# Minibinder variants against an Mth938-like domain-containing protein

The target was the Mth938-like domain-containing protein from Sphingomonadales.

Target sequence: MALELQTGPRGVHRIDAIRGGRFVVAGEARAASILIWPGGVQDAGDTLDLDAFGPLLALDPAREILLVGTGAALRWPDQVLLDALAAKGAGVDVMTSQHAARTYNVLAGEGRLVGALLLGLGA

Starting binder: MSEEDKKRFSELMEELFDKLPDKGIMLDAALSAGYDNPILFKYFKGAEKLAKKLKTVEELEKFLKKLAQ

A model of the two together, with the target as the first chain:
């Protein structure tokens, strides 16, 4: 659609575009992988382990929904990771990073306590 | 759902996203959040009905099969 997406509530971080395989947040093309939540964005490495979710797991209030973006293709994470995230009390969903980016925008725009780890699209 | 079912469901959701991106996004958001927000369904008429129907691997497979026709 050529129409600009409506901006969410003031101060909510969104993925504005995917350009050249990079996530654009607040007008800035980010590093390949990112962590994003309504209150912020942070560059991330390219691993899917519990340590990679540390910044999201430290948030207060706790995330109700964690999105695991596995890059350009769906790659099912180790069960150890999924079990550990679920034990923190969040709903955990696994999808490609481009799908996760758009789903994140919807949930964050509705004021949900969502966080996402989005592995880069070249990974 | 079993872990195998969750994995299969996620695979089917990626296919839905590829074929009908707006429906896929809204369906996934509705299922993940467990909510019936009327504002979200304003943009994707029928998405609430689909979210209530497409909760299992079998139902999602049926839906995708119809789209391929």
């Amino acid at each position: 659609m050529a129409l600009e997406l409506q901006t969410g509530p003031r101060g909510v971080h969104r993925i504005d575009a995917i350009r050249g395989g990079r996530f654009v947040v607040a007008g800035e093309a980010r590093a390949a992988s990112i962590l994003i939540w309504p209150g912020g964005v942070q560059d991330a490495g390219d691993t899917l382990d519990l340590d990679a979710f540390g910044p999201l797991l430290a948030l207060d209030p706790a995330r109700e929904i964690l999105l695991v973006g596995t890059g350009a293709a769906l790659r099912w994470p180790d069960q150890v990771l999924l079990d550990a995230l679920a034990a923190k009390g969040a709903g955990v969903d696994v999808m490609t990073s481009q799908h996760a980016a758009r789903t994140y925008n919807v949930l964050a725009g509705e004021g949900r306590l969502v966080g996402a780890l989005l592995l880069g699209l070249g990974a | 759902m079993s872990e195998e079912d969750k994995k299969r469901f996620s695979e089917l959701m990626e296919e839905l996203f590829d074929k009908l991106p707006d429906k896929g996004i809204m369906l996934d958001a509705a299922l993940s959040a467990g909510y019936d927000n009327p504002i979200l369904f304003k943009y994707f008429k029928g998405a609430e009905k689909l979210a209530k129907k497409l909760k299992t691997v079998e139902e999602l497979e049926k839906f995708l099969k119809k789209l391929a026709q």

All structures were computed, and each outcome came from comparing predicted interfaces, not from measurement.

## Mutant 1

Bearing leucine in place of Glu3, tyrosine in place of Phe17 and proline in place of Tyr43, the binder was predicted to bind less strongly than the starting design. Glu3 had hydrogen-bonded to target Gln79, and Phe17 had rested against target Gln98, His99 and Arg102. The mutant could not be placed reliably. Proline may have disrupted helix 3, but its effect was not isolated.

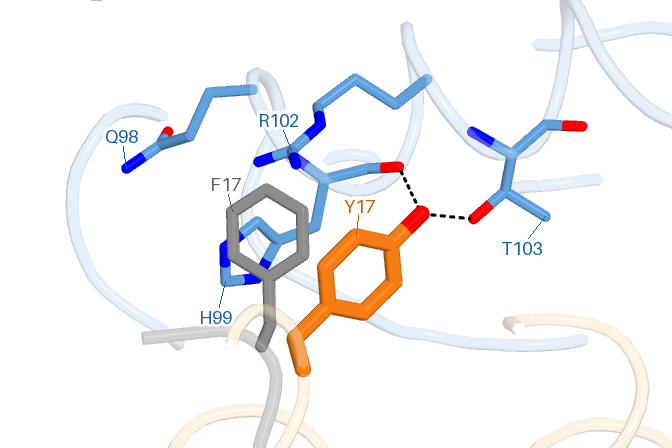
Tyrosine in place of Phe17 by target Gln98, His99 and Arg102, with the old side chain gray, the new one orange and target residues blue. In every panel, a dashed line is a polar contact in that particular model; the discussion ignores those that don't recur across predictions.

## Mutant 2

The variant with arginine in place of Lys7, threonine in place of Ile25 and phenylalanine in place of Tyr35 seemed, as modelled, to bind less strongly than the running best. Lys7 had lain against target Trp76 and Ile25 against target Arg102, while Tyr35 had no stable partner. Threonine offered less nonpolar surface in helix 2, but the binding geometry was too uncertain to establish a cause.

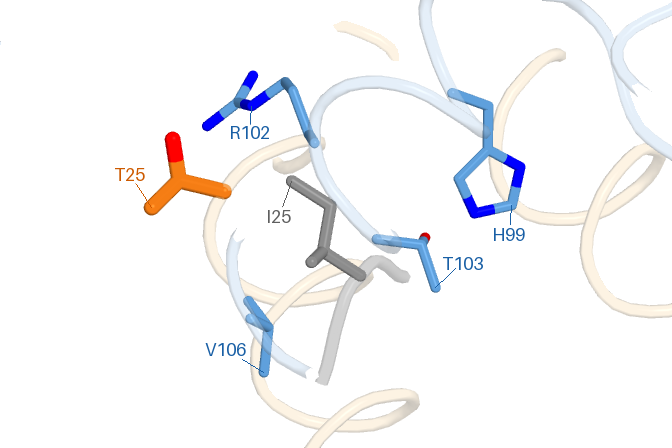
Threonine in place of Ile25, overlaid on the earlier pose, with target His99, Arg102, Thr103 and Val106.

## Mutant 3

Valine in place of Phe17, glycine in place of Ala29 and glutamate in place of Tyr43 were assessed; the binder was predicted to underperform the running best. No dependable complex emerged. Both smaller residues plausibly gave up packing, since Phe17 had met target Gln98, His99 and Arg102, and Ala29 target Val106 and Leu107. Glycine may also have loosened helix 2.

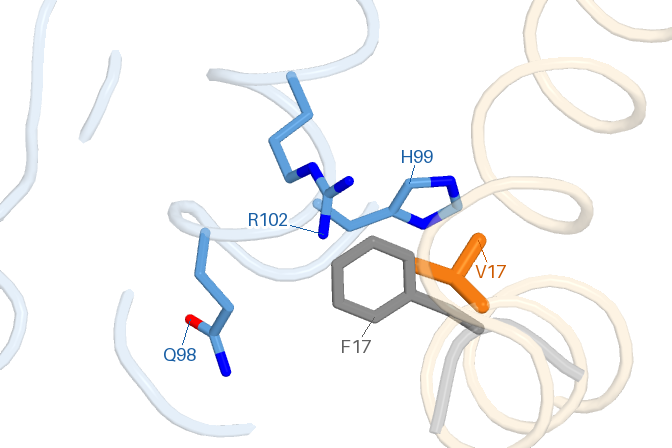
Valine in place of Phe17, overlaid on the earlier pose, with target Gln98, His99 and Arg102.

## Mutant 4

With only lysine in place of Tyr43, the binder was expected to bind less strongly. This helix 3 tyrosine had made no lasting contact with the target, and the mutant's placement was uncertain, so contacts did not explain the loss.

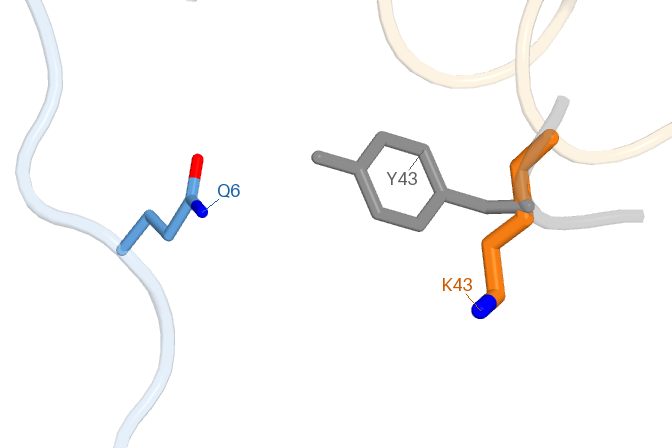
Lysine in place of Tyr43, overlaid on the earlier pose, with target Gln6.

## Mutant 5

The variant with arginine in place of Met13, methionine in place of Ser32 and lysine in place of Tyr43 appeared in the prediction to bind far more strongly than the running best. Met13 had only grazed target His99, whereas Arg13 formed a salt bridge from helix 1 to target Asp93. In helix 2, Ser32's hydrogen bond to that aspartate gave way to Met32 packing against target Ile65, Gly91, Val92 and Asp93.

Lys43 found no steady partner and had fared worse alone. The charge pairing and the broader packing were therefore the likely contributors, though neither was isolated. All three replacements were carried forward.

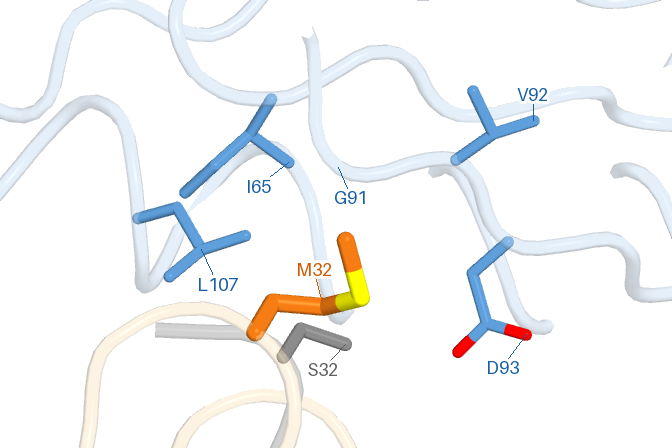
Methionine in place of Ser32, with target Ile65, Gly91, Val92 and Asp93.

## Mutant 6

Glutamate in place of Ile25, leucine in place of Ala29 and arginine in place of Met32 were assessed; the binder was predicted to fall far below the running best. All three helix 2 positions lost touch with the target. Ile25 had leaned on target Arg102 and Val106, and Met32 had covered the patch around target Ile65. Charged side chains probably suited this packing poorly, and leucine may have been too bulky for the alanine's space.

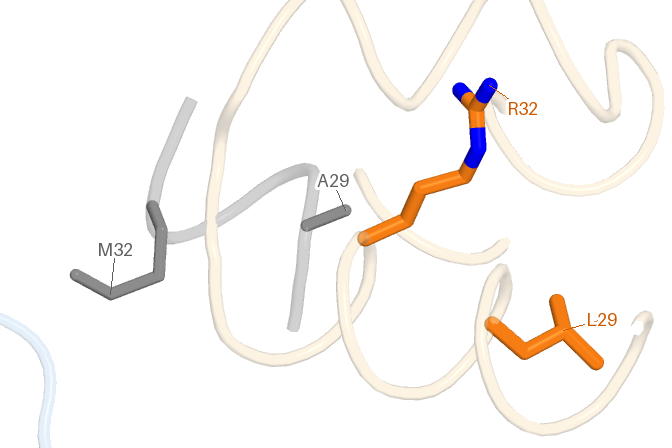
Arginine in place of Met32 and leucine in place of Ala29, with the old binder overlaid on the new pose and no target residue near enough to draw.

## Mutant 7

Bearing methionine in place of Lys7, asparagine in place of Glu14 and glutamate in place of Asn37, the binder was predicted to bind far less strongly. Met7 preserved the contact with target Trp76. Glu14 had hydrogen-bonded to target His99 and to both the backbone and side chain of target Thr96. Of these bonds, the shorter, neutral Asn14 kept only that to the threonine side chain, and it no longer reached target Leu74 or Met95.

Glu37 lost the binder loop's hydrogen bond to target Glu110, perhaps through charge repulsion. Either site could have accounted for the drop.

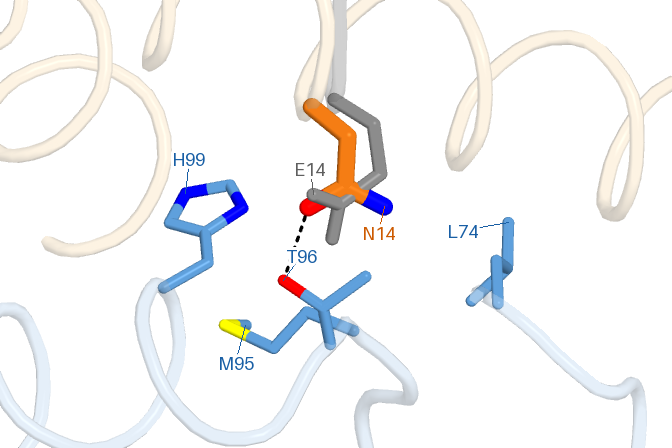
Asparagine in place of Glu14, with target Leu74, Met95, Thr96 and His99.

## Mutant 8

The variant with serine in place of Pro21 seemed, as computed, to bind far less strongly than the running best. Either residue merely brushed target Arg102 from the loop before helix 2. Farther along the binder, Asp28 came away from target Thr103, and Met32 exchanged target Ile65 for Met95. Losing proline's rigidity may have altered how the helix sat.

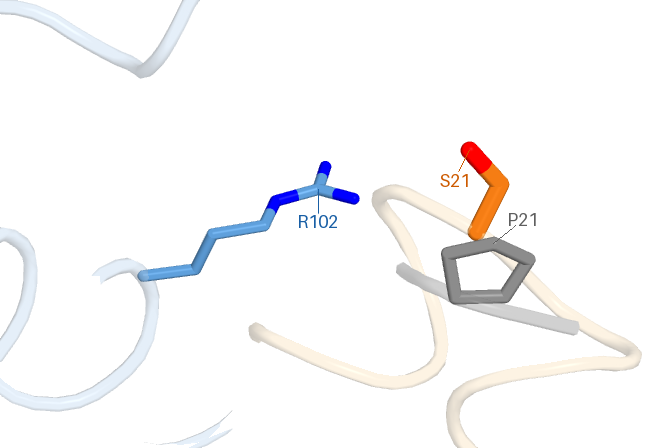
Serine in place of Pro21, with target Arg102.

## Mutant 9

Serine in place of Pro21 was assessed together with glycine in place of Asp36; the binder was predicted to outperform the running best. Neither residue at position 36 held a target contact, but the pose shifted. The binder's Leu20 backbone gained a hydrogen bond to target Arg102, Asp22 met target Val106, and Ile25 met target Thr103, while some contacts with target Met95, Gln98 and His99 lapsed.

Since Ser21 alone had done badly, Gly36 evidently made the difference in this background, perhaps by letting the end of helix 2 rearrange. Both replacements were kept.

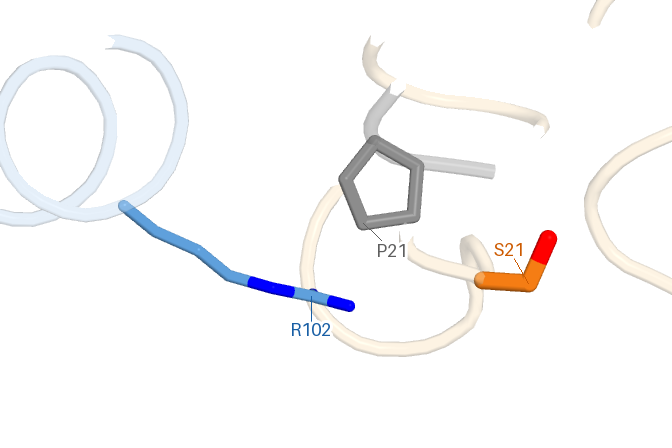
Serine in place of Pro21 by target Arg102, with the old binder overlaid on the new pose.

## Mutant 10

With valine in place of Asp28, the binder was predicted to bind far more strongly. Asp28 in helix 2 had held a negative charge close to target Asp93. Valine made only glancing contact there, so the benefit probably came from relieving repulsion. Elsewhere, binder Glu14 regained target Met95, Asn37 hydrogen-bonded to the backbone of target Glu64, and Leu40 moved from that residue to target Ile65. Val28 joined the running best.

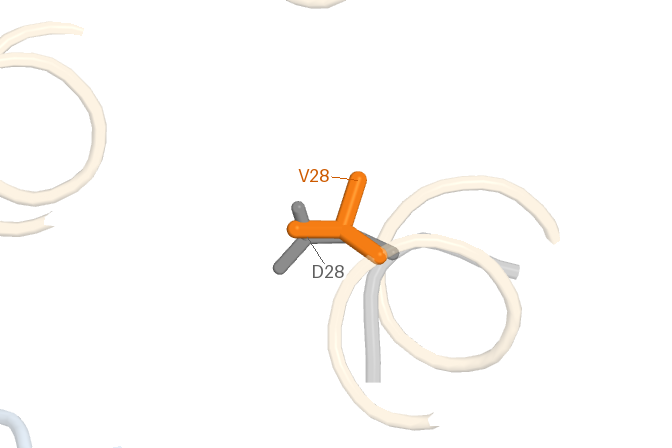
Valine in place of Asp28, with no target residue near enough to draw.

## Mutant 11

The variant with arginine in place of Glu14 appeared in the model to bind about as strongly as the running best. Arg14 still lay against target Thr96 and His99 but gave up glutamate's hydrogen bonds and its packing with target Leu74 and Met95. The contacts did not explain this tolerance, which cautioned against blaming Asn14 alone for mutant 7. Glu14 stayed.

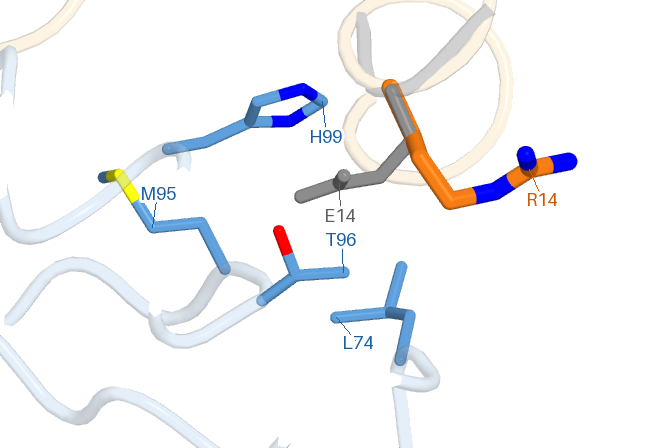
Arginine in place of Glu14, with target Leu74, Met95, Thr96 and His99.

## Mutant 12

Valine in place of Asp22 was assessed; the binder was predicted to perform like the running best. At the start of helix 2, valine kept the contact with target Val106 but lost the salt bridge to target Arg102. That arginine also parted from binder Leu20 and Ile25 and paired with binder Asp18, which may have compensated. Asp22 was retained.

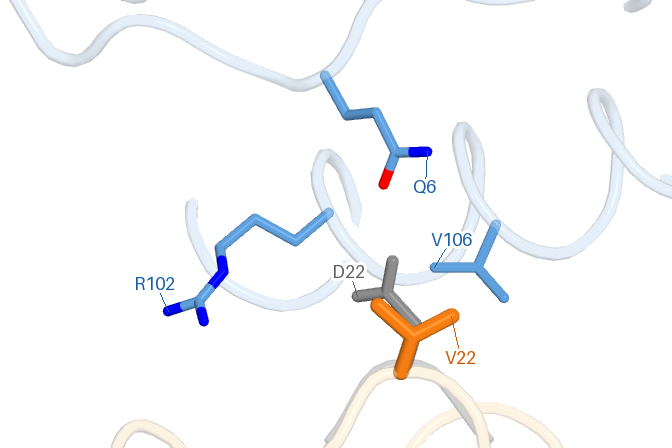
Valine in place of Asp22, with target Gln6, Arg102 and Val106.

## Mutant 13

Bearing histidine in place of Ala33 and tryptophan in place of Phe44, the binder was expected to bind far less strongly. Ala33 had fitted against target Ile65 and Gly91. Histidine also reached target Val92 and hydrogen-bonded to target Asp93, which binder Met32 no longer touched.

From its loop, Phe44 had nestled against target Ile65, Leu107 and Arg112, whereas tryptophan only skimmed the arginine. The larger side chains may have spoiled a close hydrophobic fit, although their effects were not separated.

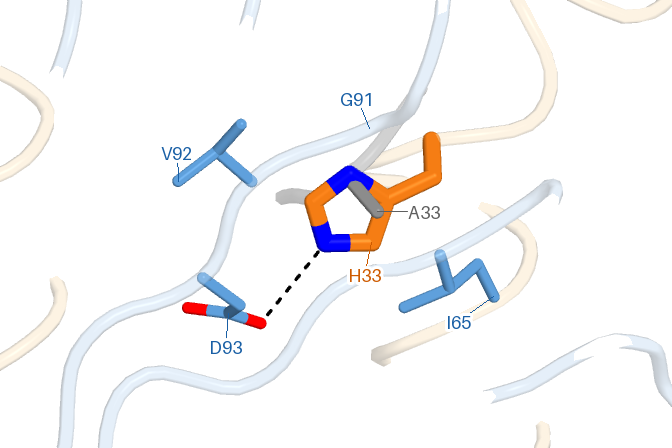
Histidine in place of Ala33, with target Ile65, Gly91, Val92 and Asp93.

## Mutant 14

The variant with isoleucine in place of Lys7, proline in place of Met26 and phenylalanine in place of Lys43 seemed, by prediction, to bind far less strongly than the running best. Lys7 had touched target Trp76, Met26 had rested on target Val106 and Glu110, and Lys43 had by now formed a salt bridge with target Glu64. No trustworthy bound arrangement resulted. A proline within helix 2 and the loss of the charge pair were both plausible causes.

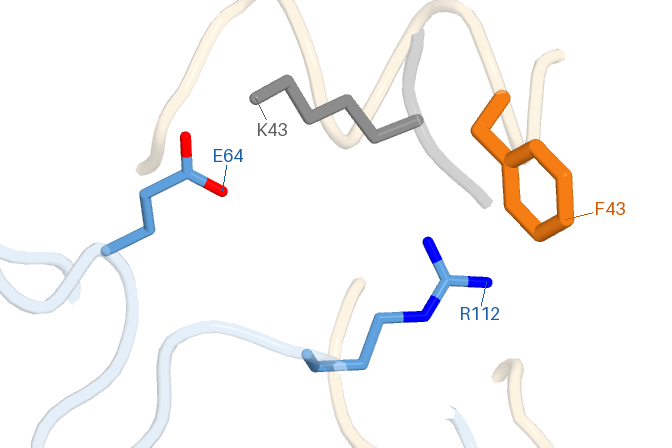
Phenylalanine in place of Lys43, overlaid on the earlier pose, with target Glu64 and Arg112.

## Mutant 15

Leucine in place of Glu3 was assessed; the binder's computed performance was about that of the running best. Glu3 had touched target Leu82, while leucine turned to target Trp76, and binder Glu11 lost target Leu74. This looked like an even trade near the start of helix 1, and the replacement was not kept.

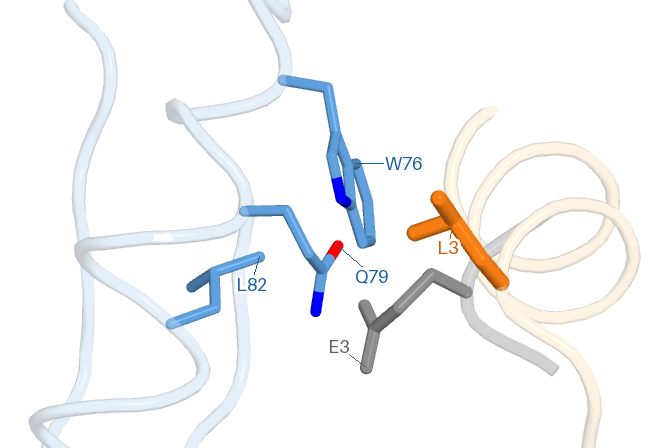
Leucine in place of Glu3, with target Trp76, Gln79 and Leu82.

## Mutant 16

With phenylalanine in place of Leu20 and arginine in place of Leu40, the binder was predicted to bind far less strongly. Loop position 20 kept its backbone hydrogen bond to target Arg102. In helix 3, Arg40 abandoned leucine's contact with target Ile65 and hydrogen-bonded to the backbones of target Glu64 and Gly89, while binder Asn37 lost its bond to that glutamate. The new polar contacts probably did not repay the lost hydrophobic packing, though Phe20 may also have contributed.

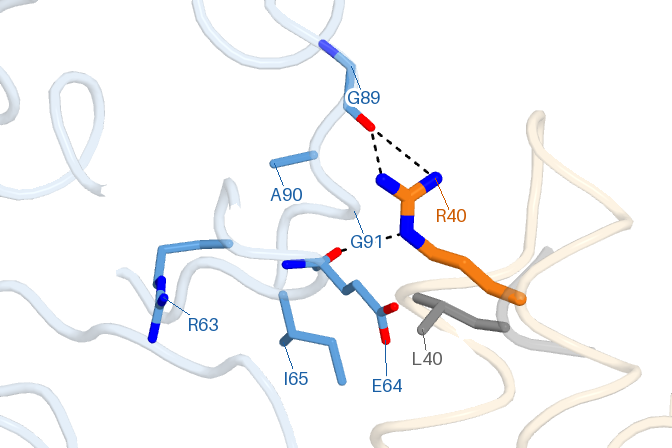
Arginine in place of Leu40, with target Glu64, Ile65, Gly89 and Ala90.

## Overall best

Mutant 10 ranked best and was predicted to bind far more strongly than the start, with a confidently modelled interface. It carried Arg13, Ser21, Val28, Met32, Gly36 and Lys43.

Final binder: MSEEDKKRFSELREELFDKLSDKGIMLVAALMAGYGNPILFKKFKGAEKLAKKLKTVEELEKFLKKLAQ

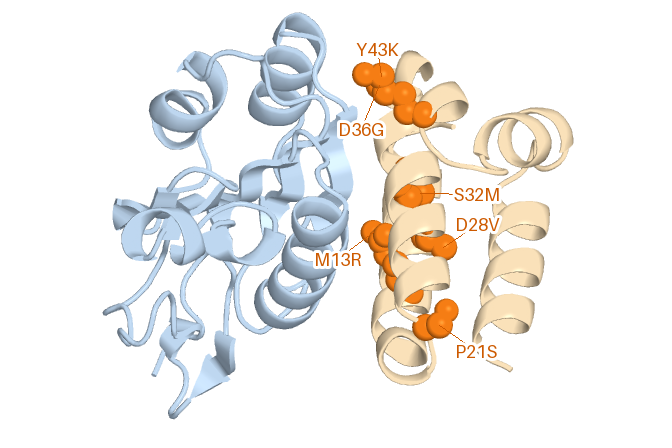
The final complex, with the target pale blue, the binder pale orange and side chains that differ from the start as orange spheres.

## What the predictions favored

Near target Asp93, the predictions favored a positive side chain at binder position 13 and a neutral one at 28, where exchanging aspartate for valine gave the clearest single gain. Around target Ile65, they favored nonpolar residues of fitting size: Met32, small Ala33, Leu40 and Phe44. Along the target helix from His99 to Glu110, the best binder laid hydrophobic Phe17, Ile25 and Met26, and its Lys43 paired with target Glu64. Most of these preferences rested on combined replacements.

Binder positions 3, 14 and 22 each tolerated a very different side chain, while Ser21 was favorable only alongside Gly36. The predictions argued against an acid at position 28 and, less directly, against prolines within helices, smaller residues at 17 and 25, and charged or oversized side chains facing the target's Ile65 patch.